User: The target is large ribosomal subunit protein bL9 from the Terrabacteria group, possibly just one domain of it: MADVQVVLLETVPDLGDIGDVRSVAAGYARNFLLPRRLAVPATRQRLDDAQFQTELQDRREENARREAQHIADMIQGVTLTIHVQVGGQGRMHGQITNRDVATALVEQHGAEIDRHLIQIDSPIRSLGRYLVPIRLAAGLEASVMLDVVEQEDEPEPVVEEEAEETDDDLGVSRLGR

The starting antibody Fv, numbered sequentially along each chain, is: VH: QVQLVQSGAEVKKPGSSVKVSCKASGGTFKNLNISWVRQAPGQGLEWMGWIMSRAGITNYAQKFQGRVIITADESSNTAYMELNSLKSEDTAVYYCAKIRIFLSAEGGITIILYLDIWGQGTMVTVSS VL: DIVLTQTPLSLPVSLGDQASISCRSSQSLLGGYGYGSLHWYLQKPGQSPKLLIYKVSNRASGVPDRFSGSGSGTDFTLKISRVEAEDLGVYFCSQDYGLRPFTFGAGTKLELK

Here is the predicted structure of the unmutated complex.
Amino acid sequence: MADVQVVLLETVPDLGDIGDVRSVAAGYARNFLLPRRLAVPATRQRLDDAQFQTELQDRREENARREAQHIADMIQGVTLTIHVQVGGQGRMHGQITNRDVATALVEQHGAEIDRHLIQIDSPIRSLGRYLVPIRLAAGLEASVMLDVVEQEDEPEPVVEEEAEETDDDLGVSRLGR
Amino acid sequence: QVQLVQSGAEVKKPGSSVKVSCKASGGTFKNLNISWVRQAPGQGLEWMGWIMSRAGITNYAQKFQGRVIITADESSNTAYMELNSLKSEDTAVYYCAKIRIFLSAEGGITIILYLDIWGQGTMVTVSS
Amino acid sequence: DIVLTQTPLSLPVSLGDQASISCRSSQSLLGGYGYGSLHWYLQKPGQSPKLLIYKVSNRASGVPDRFSGSGSGTDFTLKISRVEAEDLGVYFCSQDYGLRPFTFGAGTKLELK
């Protein structure tokens, strides 16, 4: 019947997120939200309190970090394969960049990571396997295995589909013409 | 290029269950991060839940909590959605879609999910 | 759950018209230590939905530049500068909320007058 104002200390489905102020039925607050420490009464003094606002921000950051740990677990230890051209000594003409790693993550694992989080400490200019850290936040890091392999010298069949469509005869067609 | 291919249409009786499959093909994609969305005839889209198989987490819409089970089999590169205790209101096209994840840590942690590739849909009809 | 309110629900147009679709969120998106964003999907007749715009304003691969998305907080807009026949269908806005429930708007049907 009477409504009261509360500020949420945790995300409550269908009600709001950490720090939101909501008007709720007094019984809902008294019997559910307050006993479970999901919210506290929203007084003007509390909402204006700098220490309380800092606590809310700390809770938001901790929750975001916990959710980011799930994302880190998704990518931890996955293998990325990058095909490169090399000279006669197995040395690349350039180097693998964090953009290249970011592209591989999206294409091979569906993870769009800001490339500035990808740590390449020393230039990668040779074939081989490299451990590449991804720094997601303070104290939250995942590592991926980068497998740098020589690009196949066999050209992509133009499209074996097109060859199938041509019905046997790209070569024969050229000769016949 | 990754495609999601779903199992065929099904006709079910009220009270029964359905299990729809969603196979990722056309690549070596190993992370099954799949969301399930349904669309009743003539209606909009309704999210049901998702799975992030490598992270070992699932999330279900509250409306379906207790009736839906979303699983993945990484060896066959296939995700599944099972909906139990079917009612006529569950008649819909059921879509799987691949989750793209964006994560940024500049100025705080930001996590954004969206659905970049959708399956062709599976019609499930529930009738007496 | 976050509610997304689309307007209009039906948008009759002539080819070549500019079209504008609004999506309003019941809760602010992208704030503070926020996660979540707003996305747009197009469902052409008889087809699955397809990603059109992600993270407010980014066009998906193959989406022409006549499509643009904008907005912040609770108010978001999709614009089509010159409607073409292949643009007809139902447009859905969608929000993610980090690793929590997705929601969709009710859809806006873009159709010929």

How does it sit?

Model: Every structure and outcome here is a computed prediction, with no laboratory measurement behind it. CDR-H3 lies against the target helix carrying Ala64, Ala68, Ile71 and Met74, while VH Ile101 and Leu103 form backbone hydrogen bonds along target Gly110 to Asp114. CDR-H2 reaches target His70 and Met74, and VL meets target Asp17, Glu67 and Glu112. This design is the current lead.

User: VH Phe102, in CDR-H3, rests against target Glu112. What does F102Y do?

Model: It is predicted to be neutral, so the current lead stays. Tyrosine leans on the same glutamate, and its hydroxyl appears to add little.

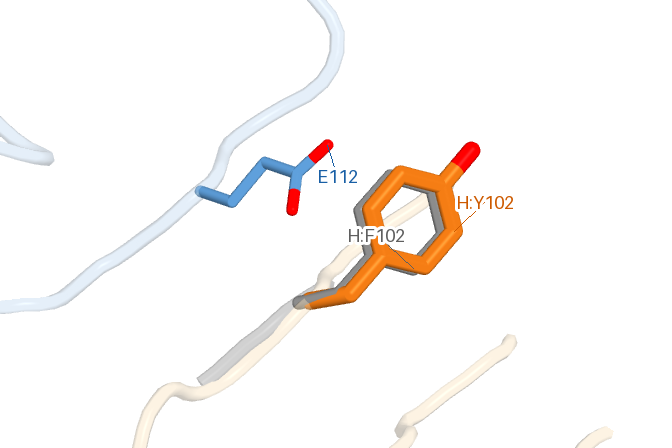
VH F102Y beside target Glu112, with the old side chain gray, the new one orange and target residues blue. The close-ups each come from a single predicted structure, whose polar contacts are dashed; the text counts only contacts that most of the models share.

User: VH Phe29, in CDR-H1, packs against target His109, and VH Ser104 grazes target Asp114 and Leu117. What about F29M+S104V?

Model: The predicted effect is strongly negative. No reliable binding arrangement emerges, so contacts cannot show whether losing the ring or the hydroxyl matters more.

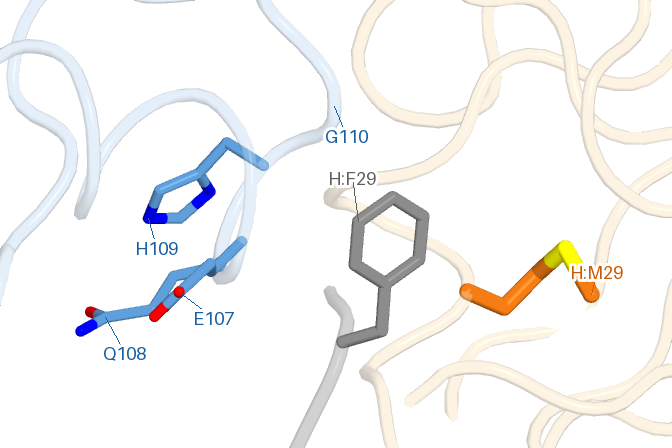
VH F29M, overlaid on the earlier pose, near target Gln108 and His109.

User: In CDR-H3, VH Ile111 touches target Glu67, Ala68 and Ile71, and VH Tyr114 hydrogen-bonds to target Glu112. How does I111R+Y114T fare?

Model: It comes out far behind in the prediction, with its placement uncertain. Arginine may suit that largely nonpolar patch poorly, and threonine may be too short to reach the glutamate.

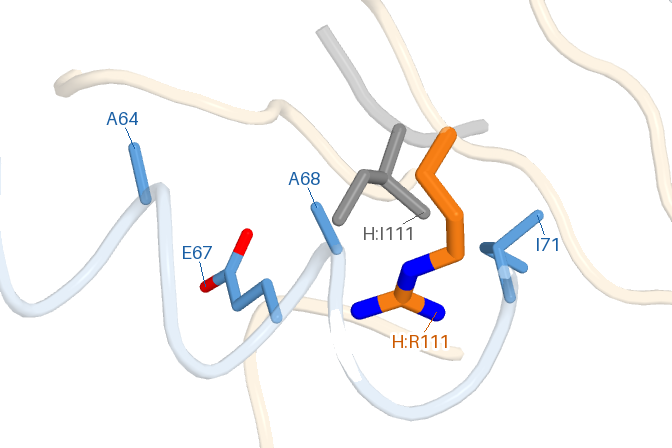
VH I111R with target Ala64, Glu67, Ala68 and Ile71.

User: VL Leu99, in CDR-L3, contacts target Glu67 and His70, bonding to the former through its backbone. What of VH Y114D + VL L99I, which also replaces the tyrosine bonded to target Glu112?

Model: Predicted affinity is much lower, and the complex is not confidently modelled. Aspartate could repel target Glu112, though the changed branching at VL 99 may contribute.

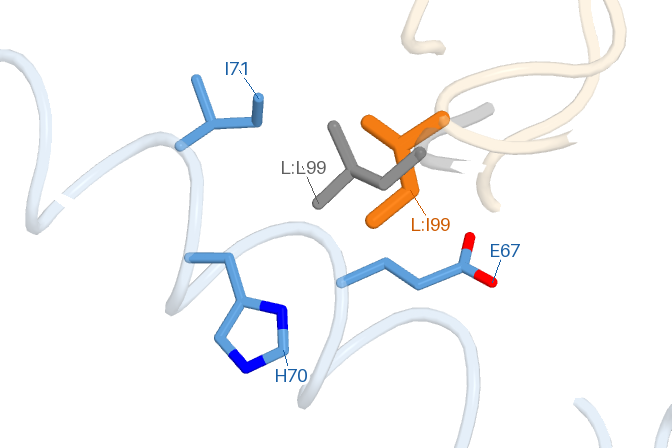
VL L99I with target Glu67, His70 and Ile71.

User: VH Ile101 sits on target Ile71 and Met74 and pairs its backbone with target Gly110 and Glu112. What happens with VH I101L+Y114L?

Model: This is a large predicted loss, again without a dependable pose. Leucine at VH 114 cannot keep tyrosine's hydrogen bond, and beta-branched isoleucine may better support an extended backbone at VH 101. Either could matter.

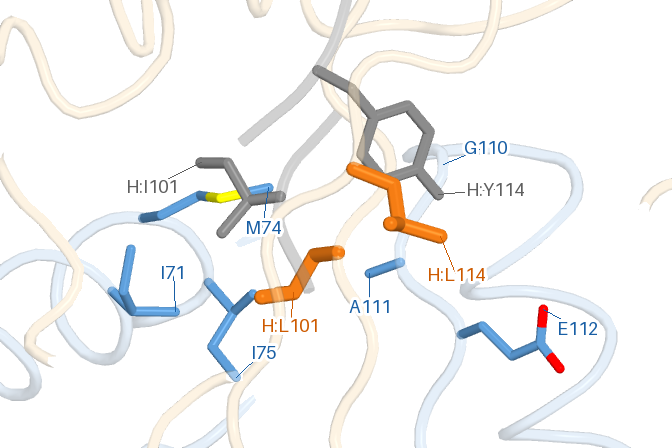
VH I101L+Y114L with target Ile71, Met74 and Glu112.

User: What about VH I111L alone, replacing the isoleucine on target Glu67, Ala68 and Ile71?

Model: It is predicted to be deleterious. The binder shifts, leucine lands on target Ile71 and Met74, and VH Ile101 loses its packing against both. Side-chain shape seems to matter here, beyond hydrophobicity.

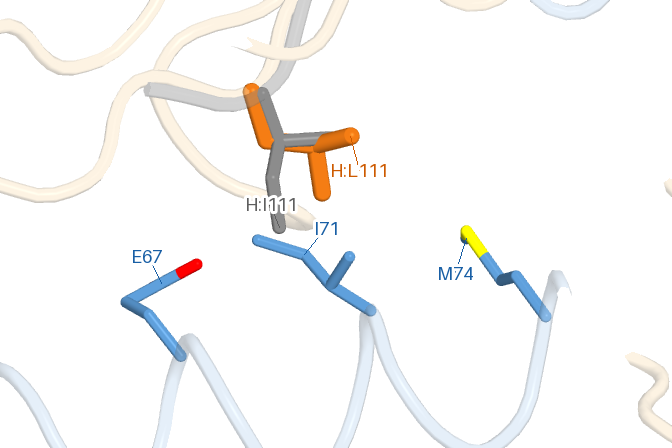
VH I111L, with the old binder overlaid on the new pose, near target Glu67, Ile71 and Met74.

User: VH Glu106, in CDR-H3, lies close to target Asp114, and VH Phe102 rests on target Glu112. How does F102Y+E106I do?

Model: Predicted affinity is higher, and this variant becomes the current lead. Tyrosine keeps the ring's contact, while isoleucine only brushes target Asp114. Since F102Y alone is neutral, relief of repulsion between the two acids is the likely reason.

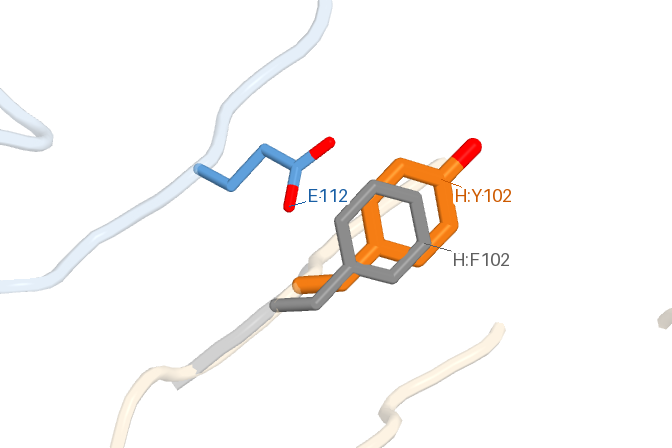
VH F102Y next to target Glu112.

User: VL Gly98, in CDR-L3, just skims target Glu67. What of VH Y114A + VL G98H, which also removes the tyrosine bonding to target Glu112?

Model: The variant falls far behind in the prediction, with no trustworthy placement. Histidine may crowd the loop. Every variant replacing VH Tyr114 fares this way, suggesting that it matters, although each carries a second replacement.

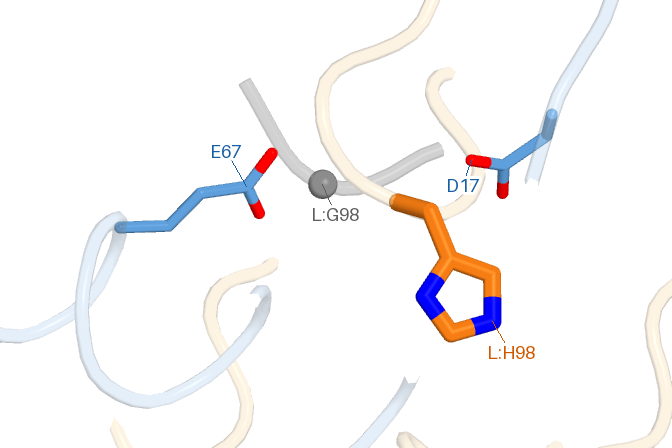
VL G98H, overlaid on the earlier pose, near target Asp17 and Glu67.

User: VH Lys30, in CDR-H1, grazes target Gln108 and His109, while VL Gly34, in CDR-L1, has no steady contact. And VH K30N + VL G34S?

Model: The pair gives a predicted gain and carries forward as the current lead. Asparagine makes no lasting contact, serine lightly touches target Ala64 and Glu67, and VH Arg100 regains packing on target Gly110. These small changes do not clearly explain the gain or single out either replacement.

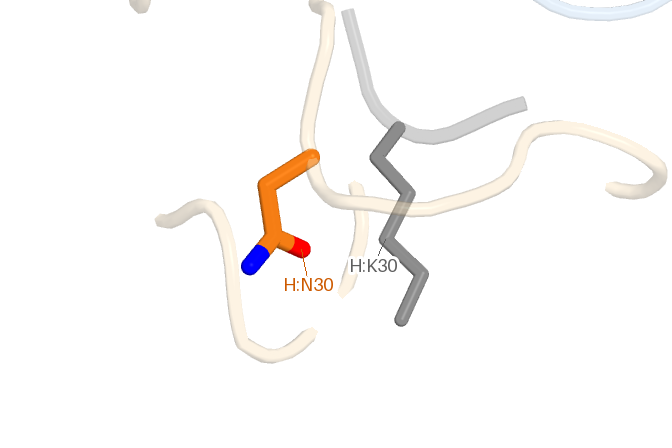
VH K30N, with no target residue close enough to be drawn.

User: VH Leu103 now packs against target Ile113 and Leu136, with its backbone bonded to target Glu112. What does L103Y do?

Model: The predicted effect is positive, making this the current lead. Tyrosine contacts target Ala68, Ile71, Leu117 and Leu136, hydrogen-bonds to the Leu136 backbone, and pairs its own backbone with target Glu112 and Asp114. Neighbouring VH Ser104 also bonds to target Asp114. The larger ring probably fills this hydrophobic pocket better while anchoring its polar tip, outweighing some packing lost nearby.

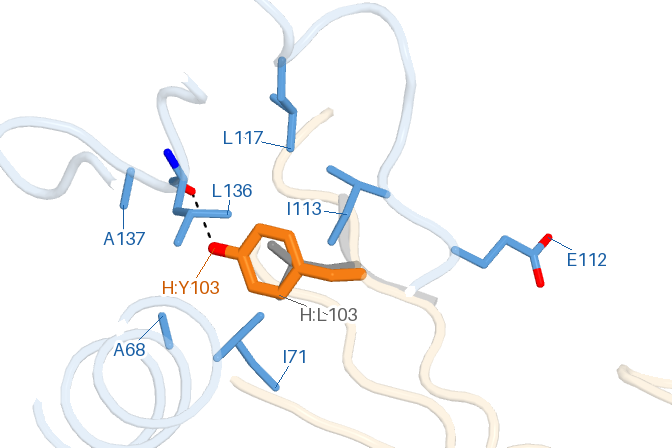
VH L103Y among target Ala68, Ile71, Leu117 and Leu136.

User: VH Tyr102 leans on target Glu112. What about Y102H?

Model: Predicted affinity is essentially unchanged, and the current lead stands. Histidine keeps the packing and adds a hydrogen bond to the glutamate, but VL Tyr97 loses target Asp17, perhaps offsetting it. All the rings tried here seem about equally suitable.

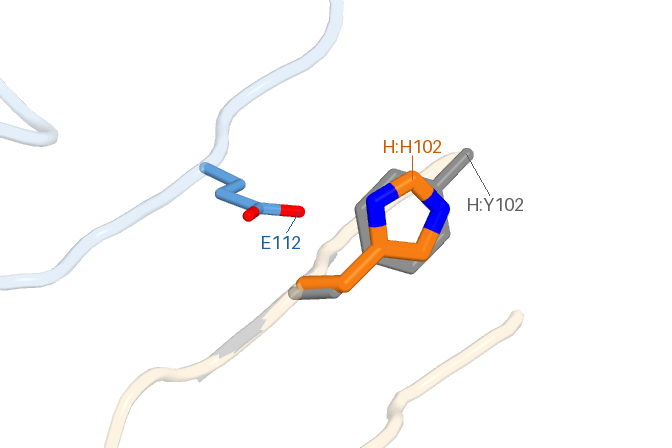
VH Y102H beside target Glu112.

User: VL Leu30, in CDR-L1, has no steady contact, and VL Leu99 packs on target Glu67 and His70. How does L30F+L99R fare?

Model: It comes out behind in the prediction. Phenylalanine finds no partner, while arginine touches target Thr11 and forms a salt bridge with target Glu67. However, the binder moves, giving up the contacts of VL 99 with target His70 and VL Tyr97 with target Asp17. Those losses may outweigh the new charge pair.

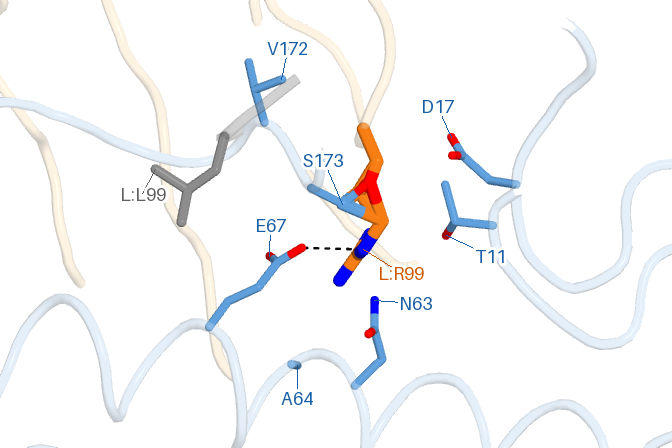
VL L99R, with the old binder overlaid on the new pose, near target Thr11, Asp17 and Glu67.

User: VH Ile111 now lies on target Glu67 and Ile71. What happens with I111K?

Model: It is predicted to be strongly deleterious. Lysine forms a salt bridge with target Glu67 and still touches target Ile71, but the pose shifts, pulling VH Ala55 off target Met74 and VH Ile109 off target Arg65. As the leucine and arginine variants also suggest, isoleucine's compact shape may keep the loop seated.

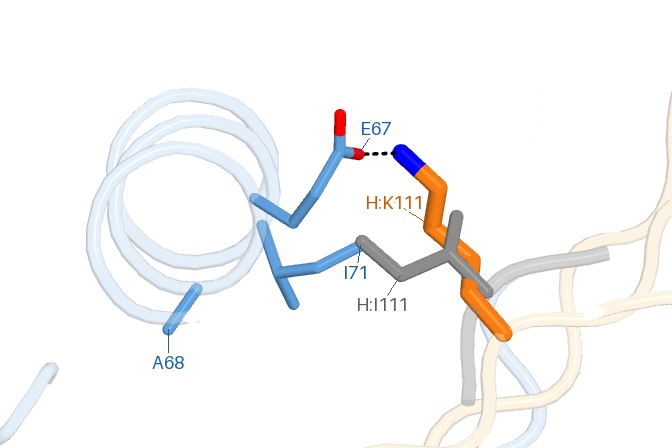
VH I111K with target Glu67, Ala68 and Ile71.

User: VH Arg54, in CDR-H2, lies across target Met74 and Val78 and bonds to the target Gln76 backbone. VL Tyr97, in CDR-L3, packs on and bonds to target Asp17. What of VH R54L + VL Y97E?

Model: The result is a predicted loss. Leucine only grazes target Asp73 and Met74, and glutamate puts a negative charge beside target Asp17. Both lost hydrogen bonds and repulsion plausibly contribute.

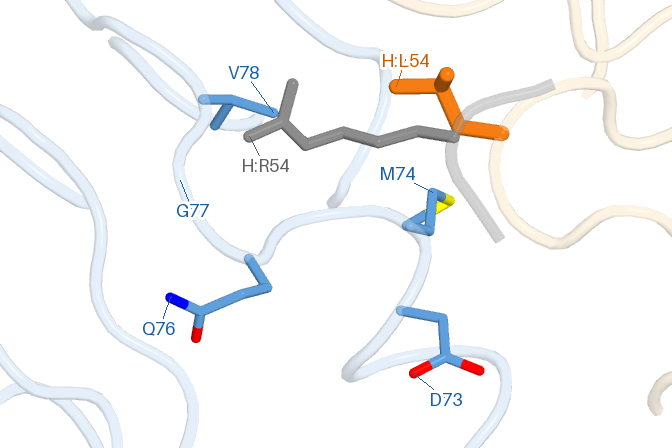
VH R54L with target Asp73, Met74, Gln76 and Val78.

User: VH Tyr103 occupies the pocket by target Leu136, and VL Tyr33, in CDR-L1, packs on target Arg60 and Ala64. How does VH Y103T + VL Y33G do?

Model: Predicted affinity is far lower. The binder shifts, with threonine keeping the backbone bond to target Glu112 but packing only on target Ile113. Glycine has no steady contact, and VH Ser104 loses target Asp114. Removing both rings probably leaves too little surface in contact, though their shares cannot be separated.

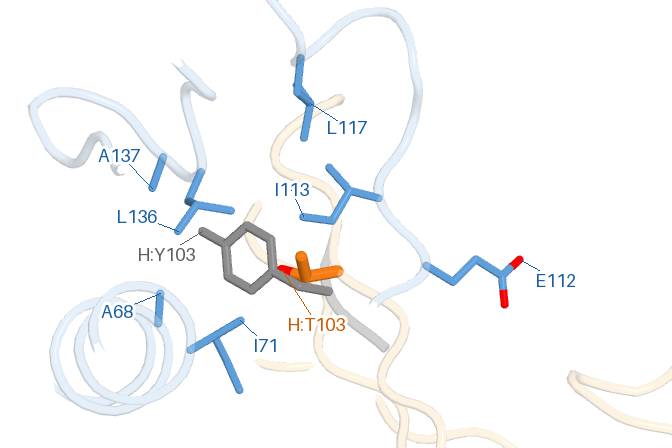
VH Y103T among target Ile71, Glu112, Ile113 and Leu136.

User: Which design is best overall, and what does this target want?

Model: The best carries VH K30N+F102Y+L103Y+E106I and VL G34S. It comes out far ahead of the start in the prediction, with a confidently modelled interface: VH: QVQLVQSGAEVKKPGSSVKVSCKASGGTFNNLNISWVRQAPGQGLEWMGWIMSRAGITNYAQKFQGRVIITADESSNTAYMELNSLKSEDTAVYYCAKIRIYYSAIGGITIILYLDIWGQGTMVTVSS VL: DIVLTQTPLSLPVSLGDQASISCRSSQSLLGGYSYGSLHWYLQKPGQSPKLLIYKVSNRASGVPDRFSGSGSGTDFTLKISRVEAEDLGVYFCSQDYGLRPFTFGAGTKLELK

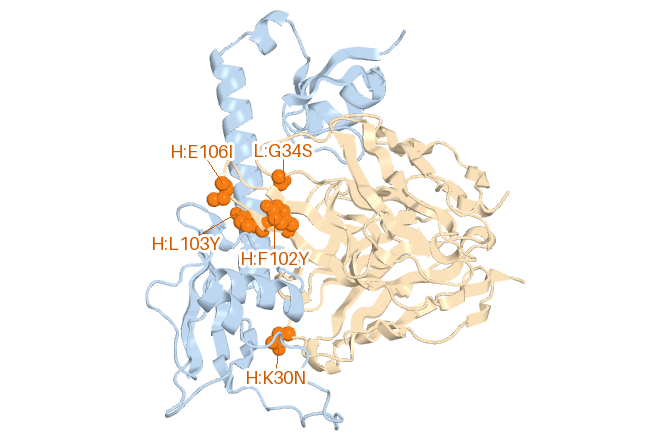
The whole final complex, with the target pale blue, the binder pale orange and side chains that differ from the start as orange spheres.

The predictions favor a CDR-H3 that pairs its backbone with target Gly110, Glu112 and Asp114 while covering the adjacent helix. Tyrosine at VH 103, in the pocket by target Leu136, and isoleucine at VH 111 have the clearest support. VH 102 accepts phenylalanine, tyrosine or histidine, and VH 106 appears better without an acid.

Paired replacements argue more tentatively for keeping VH Ile101 and Arg54 on target Met74, VH Tyr114 bonded to target Glu112, and VL Tyr33, Tyr97 and Leu99 along target Ala64, Asp17 and His70, respectively. The predictions suggest avoiding negative charges beside target Asp17, Glu112 or Asp114, shrinking the contacting tyrosines, and trading well-fitted hydrophobic side chains for a salt bridge to target Glu67.